The target was a bacterial DUF4177 domain-containing protein.

Target sequence: MQKWEYRERMVIFAETEEGLVSEVDKWINGYGEEGWELVSAIPLIAPNQQGVAYGTVGAQYVFKRLKS

Starting nanobody, numbered sequentially along the chain: QVQLQESGGGLVQAGGSLRLSCTTSGFTNSIGLVSWFRQAPGEEREFVGAILAVLDKTDYADSVKGRFTISRDNAKNTFYLQMNSLKTEDTAVYYCAKPRGKVFIVRDPDYRYWGQGTQVTVSS

Computed backbone of the complex, before any changes:
Amino acid sequence: MQKWEYRERMVIFAETEEGLVSEVDKWINGYGEEGWELVSAIPLIAPNQQGVAYGTVGAQYVFKRLKS
Amino acid sequence: QVQLQESGGGLVQAGGSLRLSCTTSGFTNSIGLVSWFRQAPGEEREFVGAILAVLDKTDYADSVKGRFTISRDNAKNTFYLQMNSLKTEDTAVYYCAKPRGKVFIVRDPDYRYWGQGTQVTVSS
């Protein structure tokens, strides 16, 4: 019976330069080289400082890999 | 001036408990991300856990999950690491760390600000 192992990783986003996208995909591809498949990227949405409006402060990435 | 200061380290017997504190000052950080790392002699710094305080969301290394808990004191800008069921392999200098609000992979030791560390020694 095939079994899966799962791994969660939290990433915090910042207001930064265009290099952001390139760095995140390199990080995901590094996991791909180790046999991990990205299953989901779940936005971490928090209220602003006043607790009313929503803002994305990061994401939770969920990966899976076949157990050996 | 950005400052982090750990406290609460000491000598404790295996199976015991200890609570570390990380007092932060000089930060303007609405999301409240603080991470704990540890380093034993001759080893690299190891991720222990983190809290994203704005969402009360935590992340723990597998080696400490279920035994360690991170929390925050809103009134004092102090973060806690509660360590229960301590083992001799938990012996290390414990550090708190805070990012500069850039894109950041929480488990990576590439933090901008570090405390001086506090020694935890677990005897058998």

All structures and binding outcomes described here were computed rather than measured.

The first mutant was K57Y, in the binder's CDR2, where the lysine lay against target strand residues M10 and L44. Once the tyrosine was introduced, the nanobody became a weaker binder in the prediction, and the starting design remained the reference. The mutant could not be placed reliably, so it is only an inference that a rigid ring fitted worse than a flexible chain.

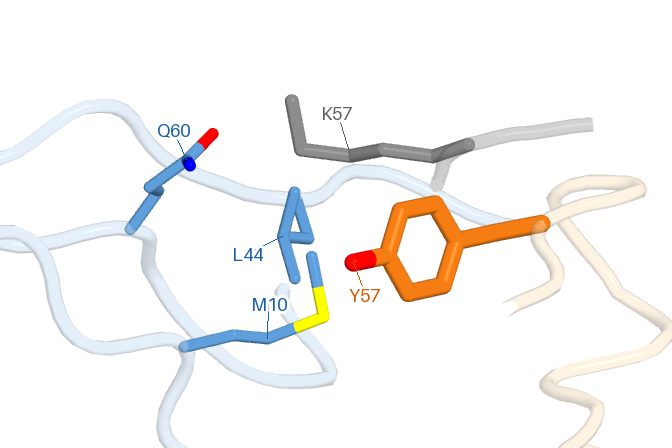
K57Y is shown with the old side chain in gray, the new one in orange, and target M10, L44 and Q60 in blue. The close-ups each come from a single predicted structure, whose polar contacts are dashed; the discussion ignores those that don't recur across predictions.

F104V changed a CDR3 residue that both rested on target I12 and hydrogen-bonded to it, backbone to backbone. Per the model, the edit probably enhanced recognition of the target, and this mutant became the reference. Valine kept the hydrogen bond but gave up the packing, while binder L33 moved against I12 and binder L52 left target M10. The main chain seemed to be what mattered here, and a smaller side chain may have let its neighbors settle closer.

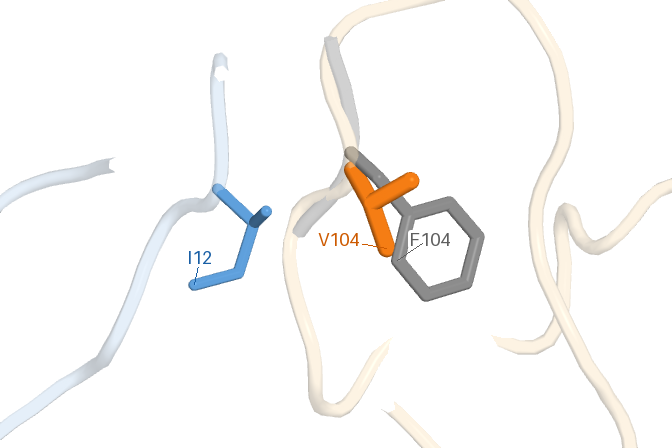
F104V is shown beside target I12.

S30Y replaced a CDR1 serine that had no persistent contact with the target. The predicted outcome was no real change in binding, and the edit was not kept. The tyrosine hydrogen-bonded to the backbone of target P47 and lay along P47, N48 and Q49, but binder L55 lost target L44. The added contacts may have been worth little, or been offset by that loss.

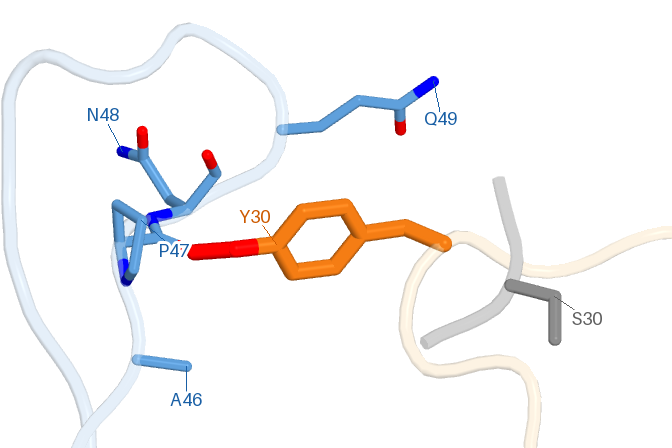
S30Y is shown with target A46, P47, N48 and Q49.

R107E reversed a charge in CDR3, where the arginine had pressed against the similarly charged target R9. Grafting it onto the reference improved the modelled grip, and it was carried forward with F104V. The glutamate formed a salt bridge with R9, and also packed against and hydrogen-bonded to W27 and Y31 of the target helix. Elsewhere, binder F47 reached target R9, binder L52 regained target M10, and binder K57 hydrogen-bonded to target Q60. Most likely a repulsion had become an attraction, with the indole NH and phenolic hydroxyl well placed to donate to a carboxylate.

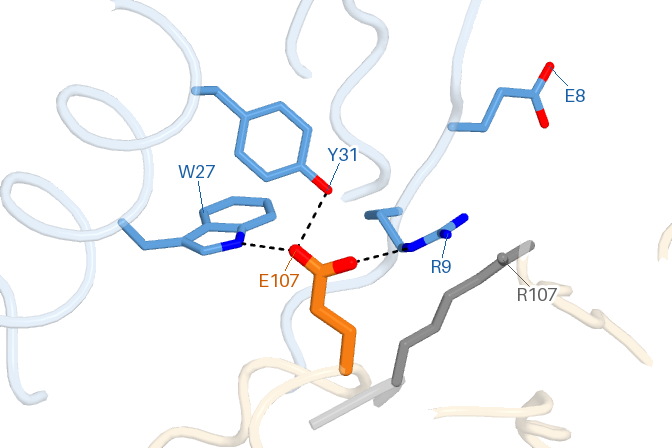
R107E is shown with target E8, R9, W27 and Y31.

V103Y enlarged a CDR3 valine that touched target F13 and the loop residues T16 and L20. With tyrosine there, the nanobody was predicted to bind more weakly, so valine stayed. The ring kept F13 and L20 and exchanged T16 for target E17. Its bulk may have been awkward where the target strand runs into the loop.

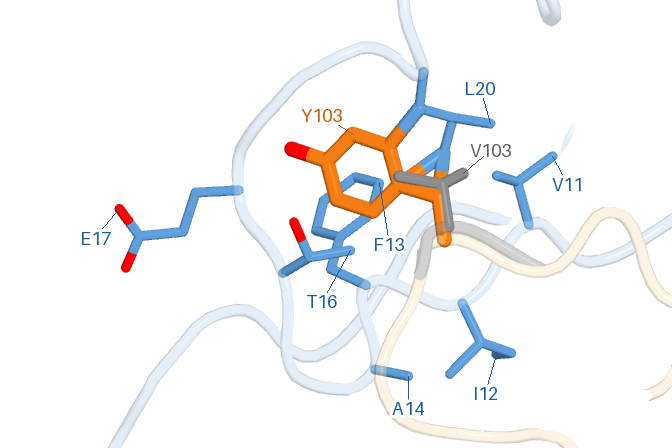
V103Y is shown among target residues including F13, T16, E17 and L20.

Y111I altered a CDR3 tyrosine with no lasting target contact. According to the model, it probably enhanced recognition, and it joined F104V+R107E in the reference. The isoleucine settled onto target loop residues L20, V21 and S22. Binder P99 also met target A14, and binder R100 met target E18 and L20. Binder D59 moved away from the like charge of target E8, although binder I105 lost target V11. A side chain smaller than tyrosine plausibly allowed CDR3 and the target loop to close together.

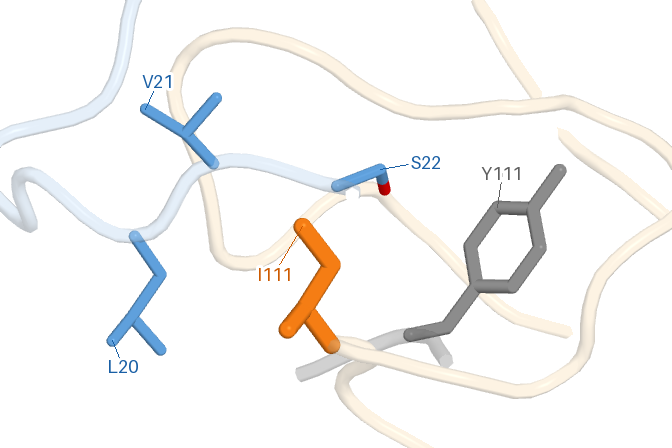
Y111I is shown with target L20, V21 and S22, the old binder superposed on the new pose.

I105D put a carboxylate in CDR3 where isoleucine had nestled against target S22 and the helix residues V24 and W27. The computed outcome was a large loss of binding, and the edit was dropped. No dependable pose emerged, but burying a charge against this mostly nonpolar patch would probably cost both packing and solvation.

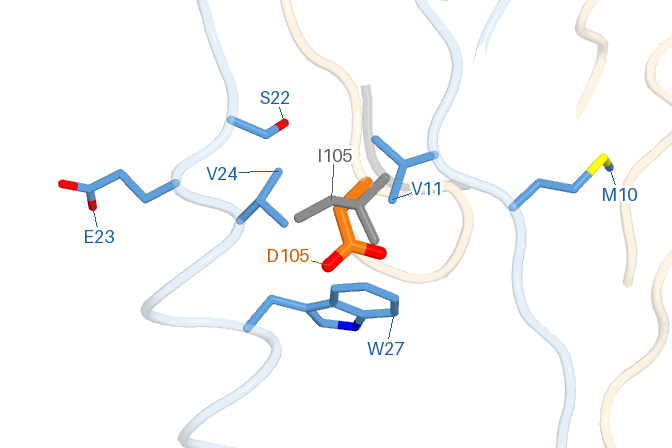
I105D is superposed on the earlier design's pose, near target S22, V24 and W27.

I111N made a polar residue of the isoleucine lying on target L20, V21 and S22. Grafted onto the reference, it left the predicted grip about the same, and isoleucine was retained. The asparagine still touched L20 and hydrogen-bonded to S22, while binder R100 gained a backbone hydrogen bond to target T16 and binder I105 regained target V11. This suggested that modest size mattered more than hydrophobicity at position 111.

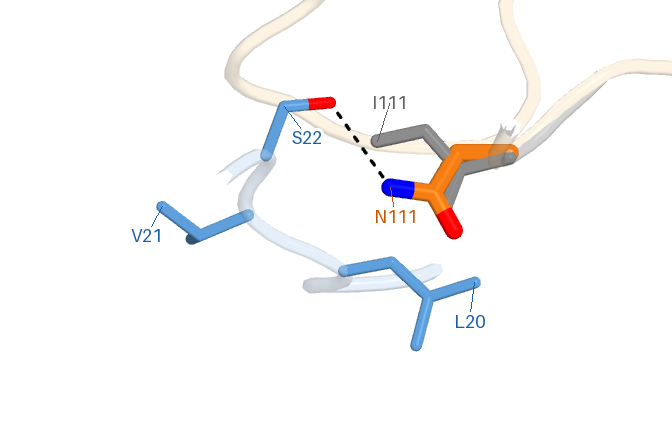
I111N is shown with target L20, V21 and S22.

E107F removed the glutamate that linked target R9, W27 and Y31. Once phenylalanine was introduced, the nanobody became a far weaker binder in the model, and glutamate stayed. The complex was too uncertain for its contacts to be read. Despite the aromatic neighbors, a phenyl ring presumably could not make up for the salt bridge and hydrogen bonds.

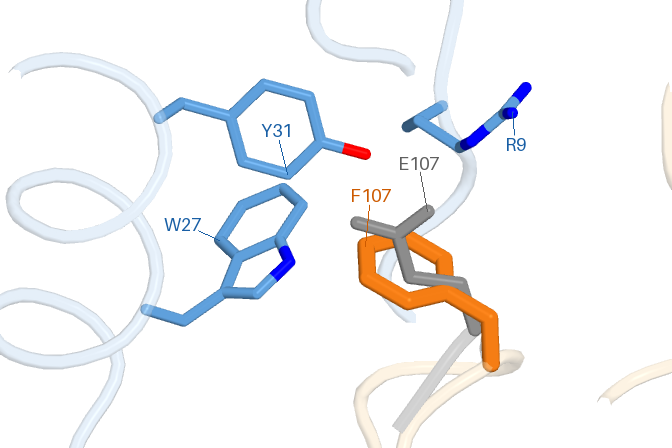
E107F is shown with target R9, W27 and Y31.

V103F returned to the CDR3 valine, which by now touched target F13 and V21 and made main-chain hydrogen bonds with target S22. Per the model, the edit probably impaired recognition, and it was not adopted. Phenylalanine preserved those contacts and added target V11 and V24. New hydrogen bonds to target T16 and Q60 appeared elsewhere, but binder L52 came off target I12. As with tyrosine, accommodating a ring here may have cost more than it returned.

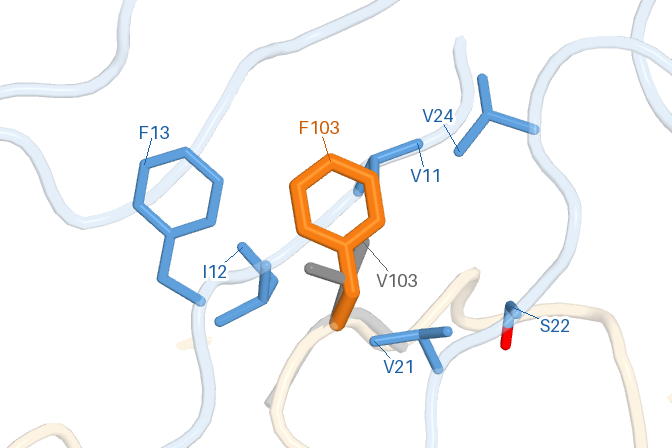
V103F is shown among target residues including V11, F13, V21, S22 and V24.

V54W placed an indole in CDR2, where valine had touched target strand residue A46. The outcome was a predicted loss of binding, leaving the reference as it was. Tryptophan kept A46 and reached target Q49 and V57, but binder L52 lost target M10 and binder L55 lost target I45. The large ring probably disturbed the seating of the neighboring leucines.

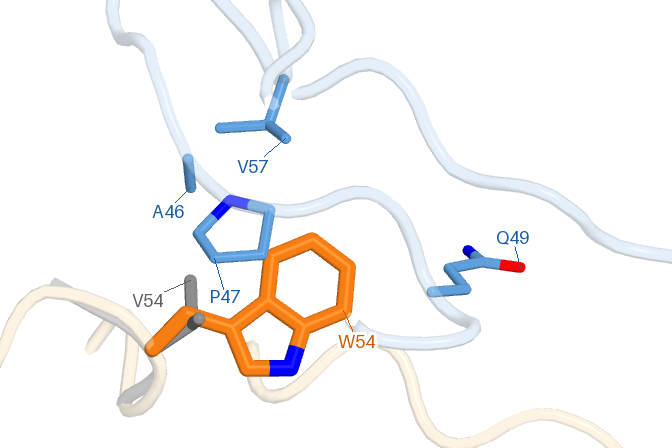
V54W is shown with target A46, P47, Q49 and V57.

K102S shortened a CDR3 lysine that touched target G19 and paired its backbone with those of target A14 and L20. Adding it to the reference left the computed grip essentially unchanged, and lysine was kept. Serine lost the G19 contact, preserved the pairing and added a hydrogen bond to the L20 backbone. This position appeared to work mainly through its main chain.

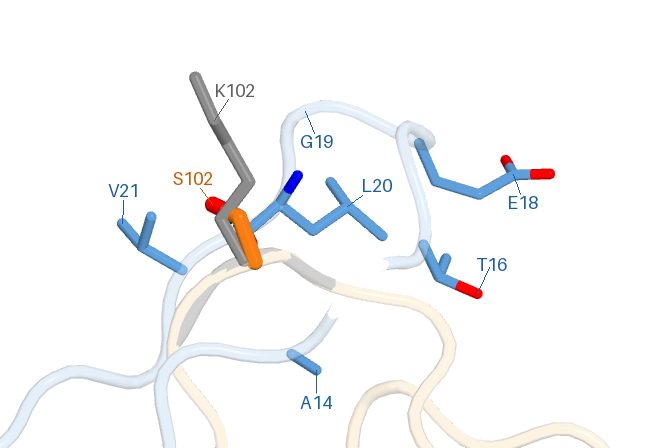
K102S is shown near target A14, G19 and L20.

G101H added a side chain to a CDR3 glycine that only grazed target A14, T16, E18 and L20. With histidine in place, the nanobody was predicted to be a much weaker binder, so glycine stayed. The histidine found no stable partner, binder R100 lost its packing against target E18 and L20, and binder K102 lost its backbone bond to L20. Binder D59 and D62 also came near the like charges of target E8 and E5. Glycine's small size or backbone freedom was probably what let the target loop approach.

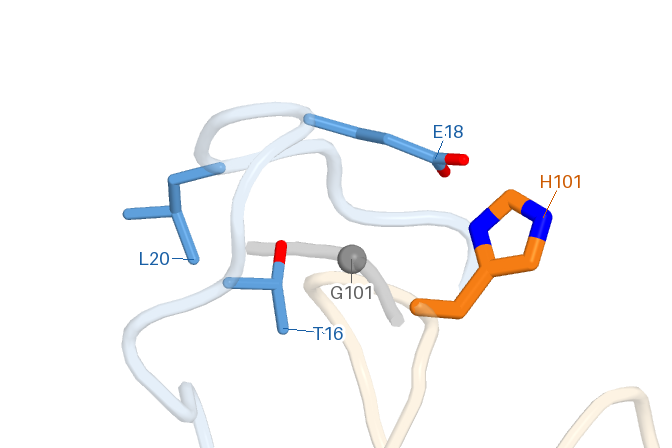
G101H is shown with target T16, E18 and L20.

V106W enlarged a CDR3 valine that sat on target M10 and I12 and shared a backbone hydrogen bond with M10. In the model, this probably impaired recognition severely, and the edit was discarded. Tryptophan kept the same contacts, but the whole pose shifted. Binder I31 met target E15 and binder V54 met target V57, while binder L52, L55 and K57 lost target M10, I45 and L44, respectively. The extra bulk seemed to lever CDR2 out of its seat on the strands.

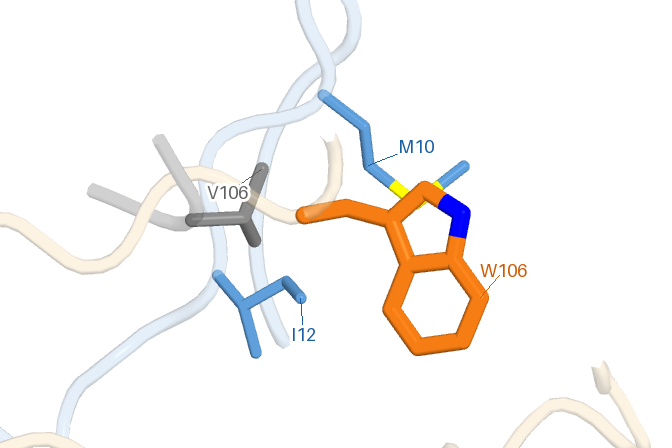
V106W is shown with target M10 and I12.

Y113H replaced a CDR3 tyrosine that hydrogen-bonded to target E18. The modelled outcome was no real change in binding, and the reference stood. Histidine only brushed E18, while binder R100 traded its packing on target L20 for a backbone hydrogen bond to target T16. The tyrosine's hydrogen bond was apparently dispensable.

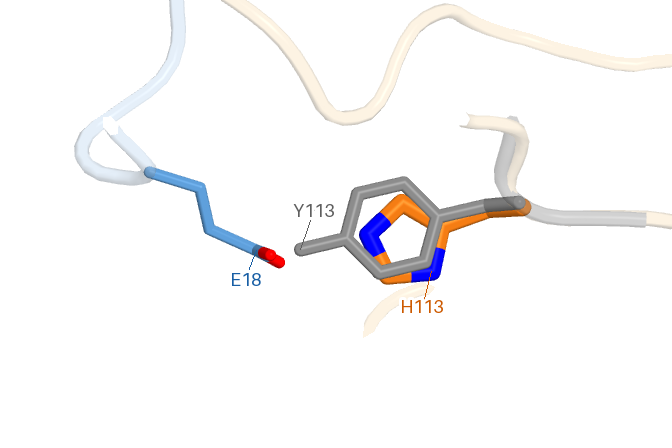
Y113H is shown beside target E18.

K57F changed the CDR2 lysine, which now lay against target M10, L44 and Q60 and hydrogen-bonded to Q60. Grafting it onto the reference greatly loosened the predicted grip, and lysine was retained. As with tyrosine, no trustworthy pose was found. Neither ring seemed able to stand in for a slender chain with a charged tip.

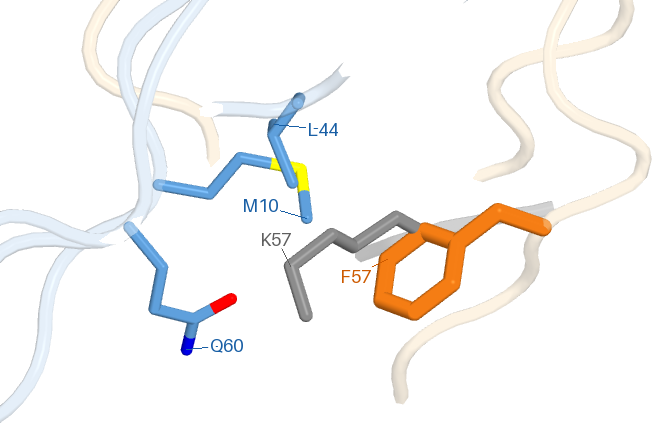
K57F is shown with target M10, L44 and Q60.

I105E put glutamate in place of the isoleucine resting on target S22, V24 and W27. Once it was introduced, the nanobody became a far weaker binder by prediction, and isoleucine stayed. This mutant also lacked a reliable pose. Its resemblance to the aspartate result suggested that the trouble lay in swapping a hydrophobe for a charge, which extra reach could not remedy.

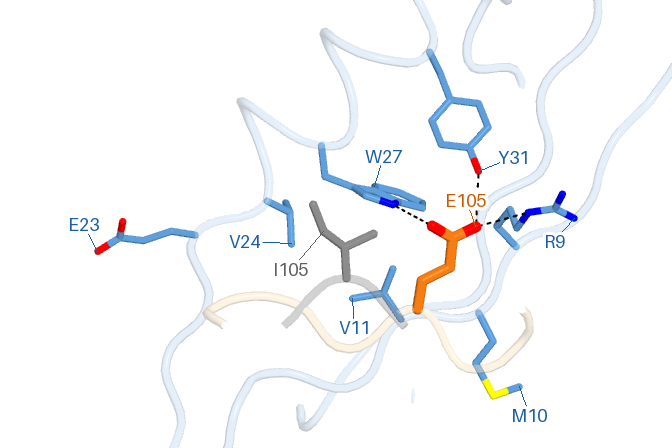
I105E is shown among target residues including E23, V24 and W27.

S30H changed the CDR1 serine, which at this point just skimmed target Q49. Per the model, it probably left recognition intact, and it was not carried forward. Histidine hydrogen-bonded to the backbone of target P47 and touched N48 and Q49, with small rearrangements elsewhere. As with tyrosine, added contacts here seemed to count for little.

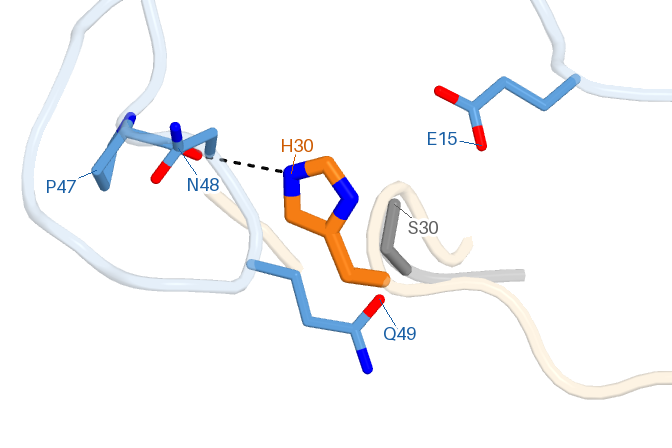
S30H is shown with target E15, P47, N48 and Q49.

The best design of the series was F104V+R107E+Y111I, predicted to bind far better than the start, with moderate confidence in its modelled interface.

Its sequence: QVQLQESGGGLVQAGGSLRLSCTTSGFTNSIGLVSWFRQAPGEEREFVGAILAVLDKTDYADSVKGRFTISRDNAKNTFYLQMNSLKTEDTAVYYCAKPRGKVVIVEDPDIRYWGQGTQVTVSS

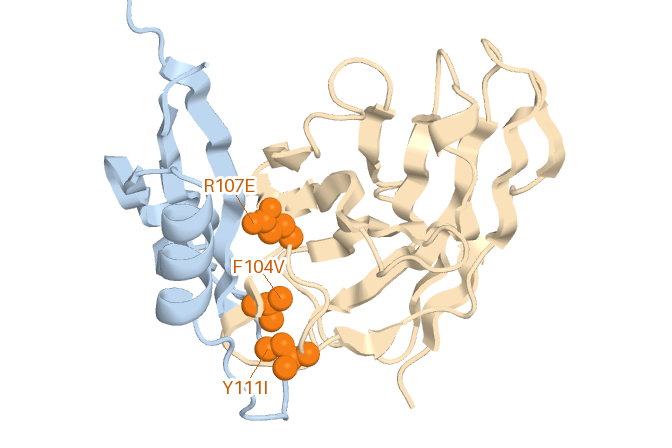
The final complex is shown with the target in pale blue, the binder in pale orange, and the side chains changed by F104V+R107E+Y111I as orange spheres.

Overall, the predictions favored a binder whose CDR3 backbone, at positions 102, 103, 104 and 106, paired with the target strand at M10, I12 and A14 and with the loop at L20 and S22. Along that stretch they preferred glycine at binder 101 and compact valines at 103, 104 and 106. They also favored a hydrophobe at 105 against target V24 and W27, glutamate at 107 to engage target R9, W27 and Y31, and a medium-sized residue, polar or not, at 111. In CDR2, the favored arrangement kept binder L52, V54 and L55 on the target strands, with a flexible lysine at 57 reaching target Q60. Binder positions 30, 102 and 113 tolerated the replacements tried. The things to avoid, by these predictions, were acids at 105, arginine or phenylalanine at 107, and aromatic rings at 54, 57, 101, 103, 104, 106 and 111, even where a ring added contacts.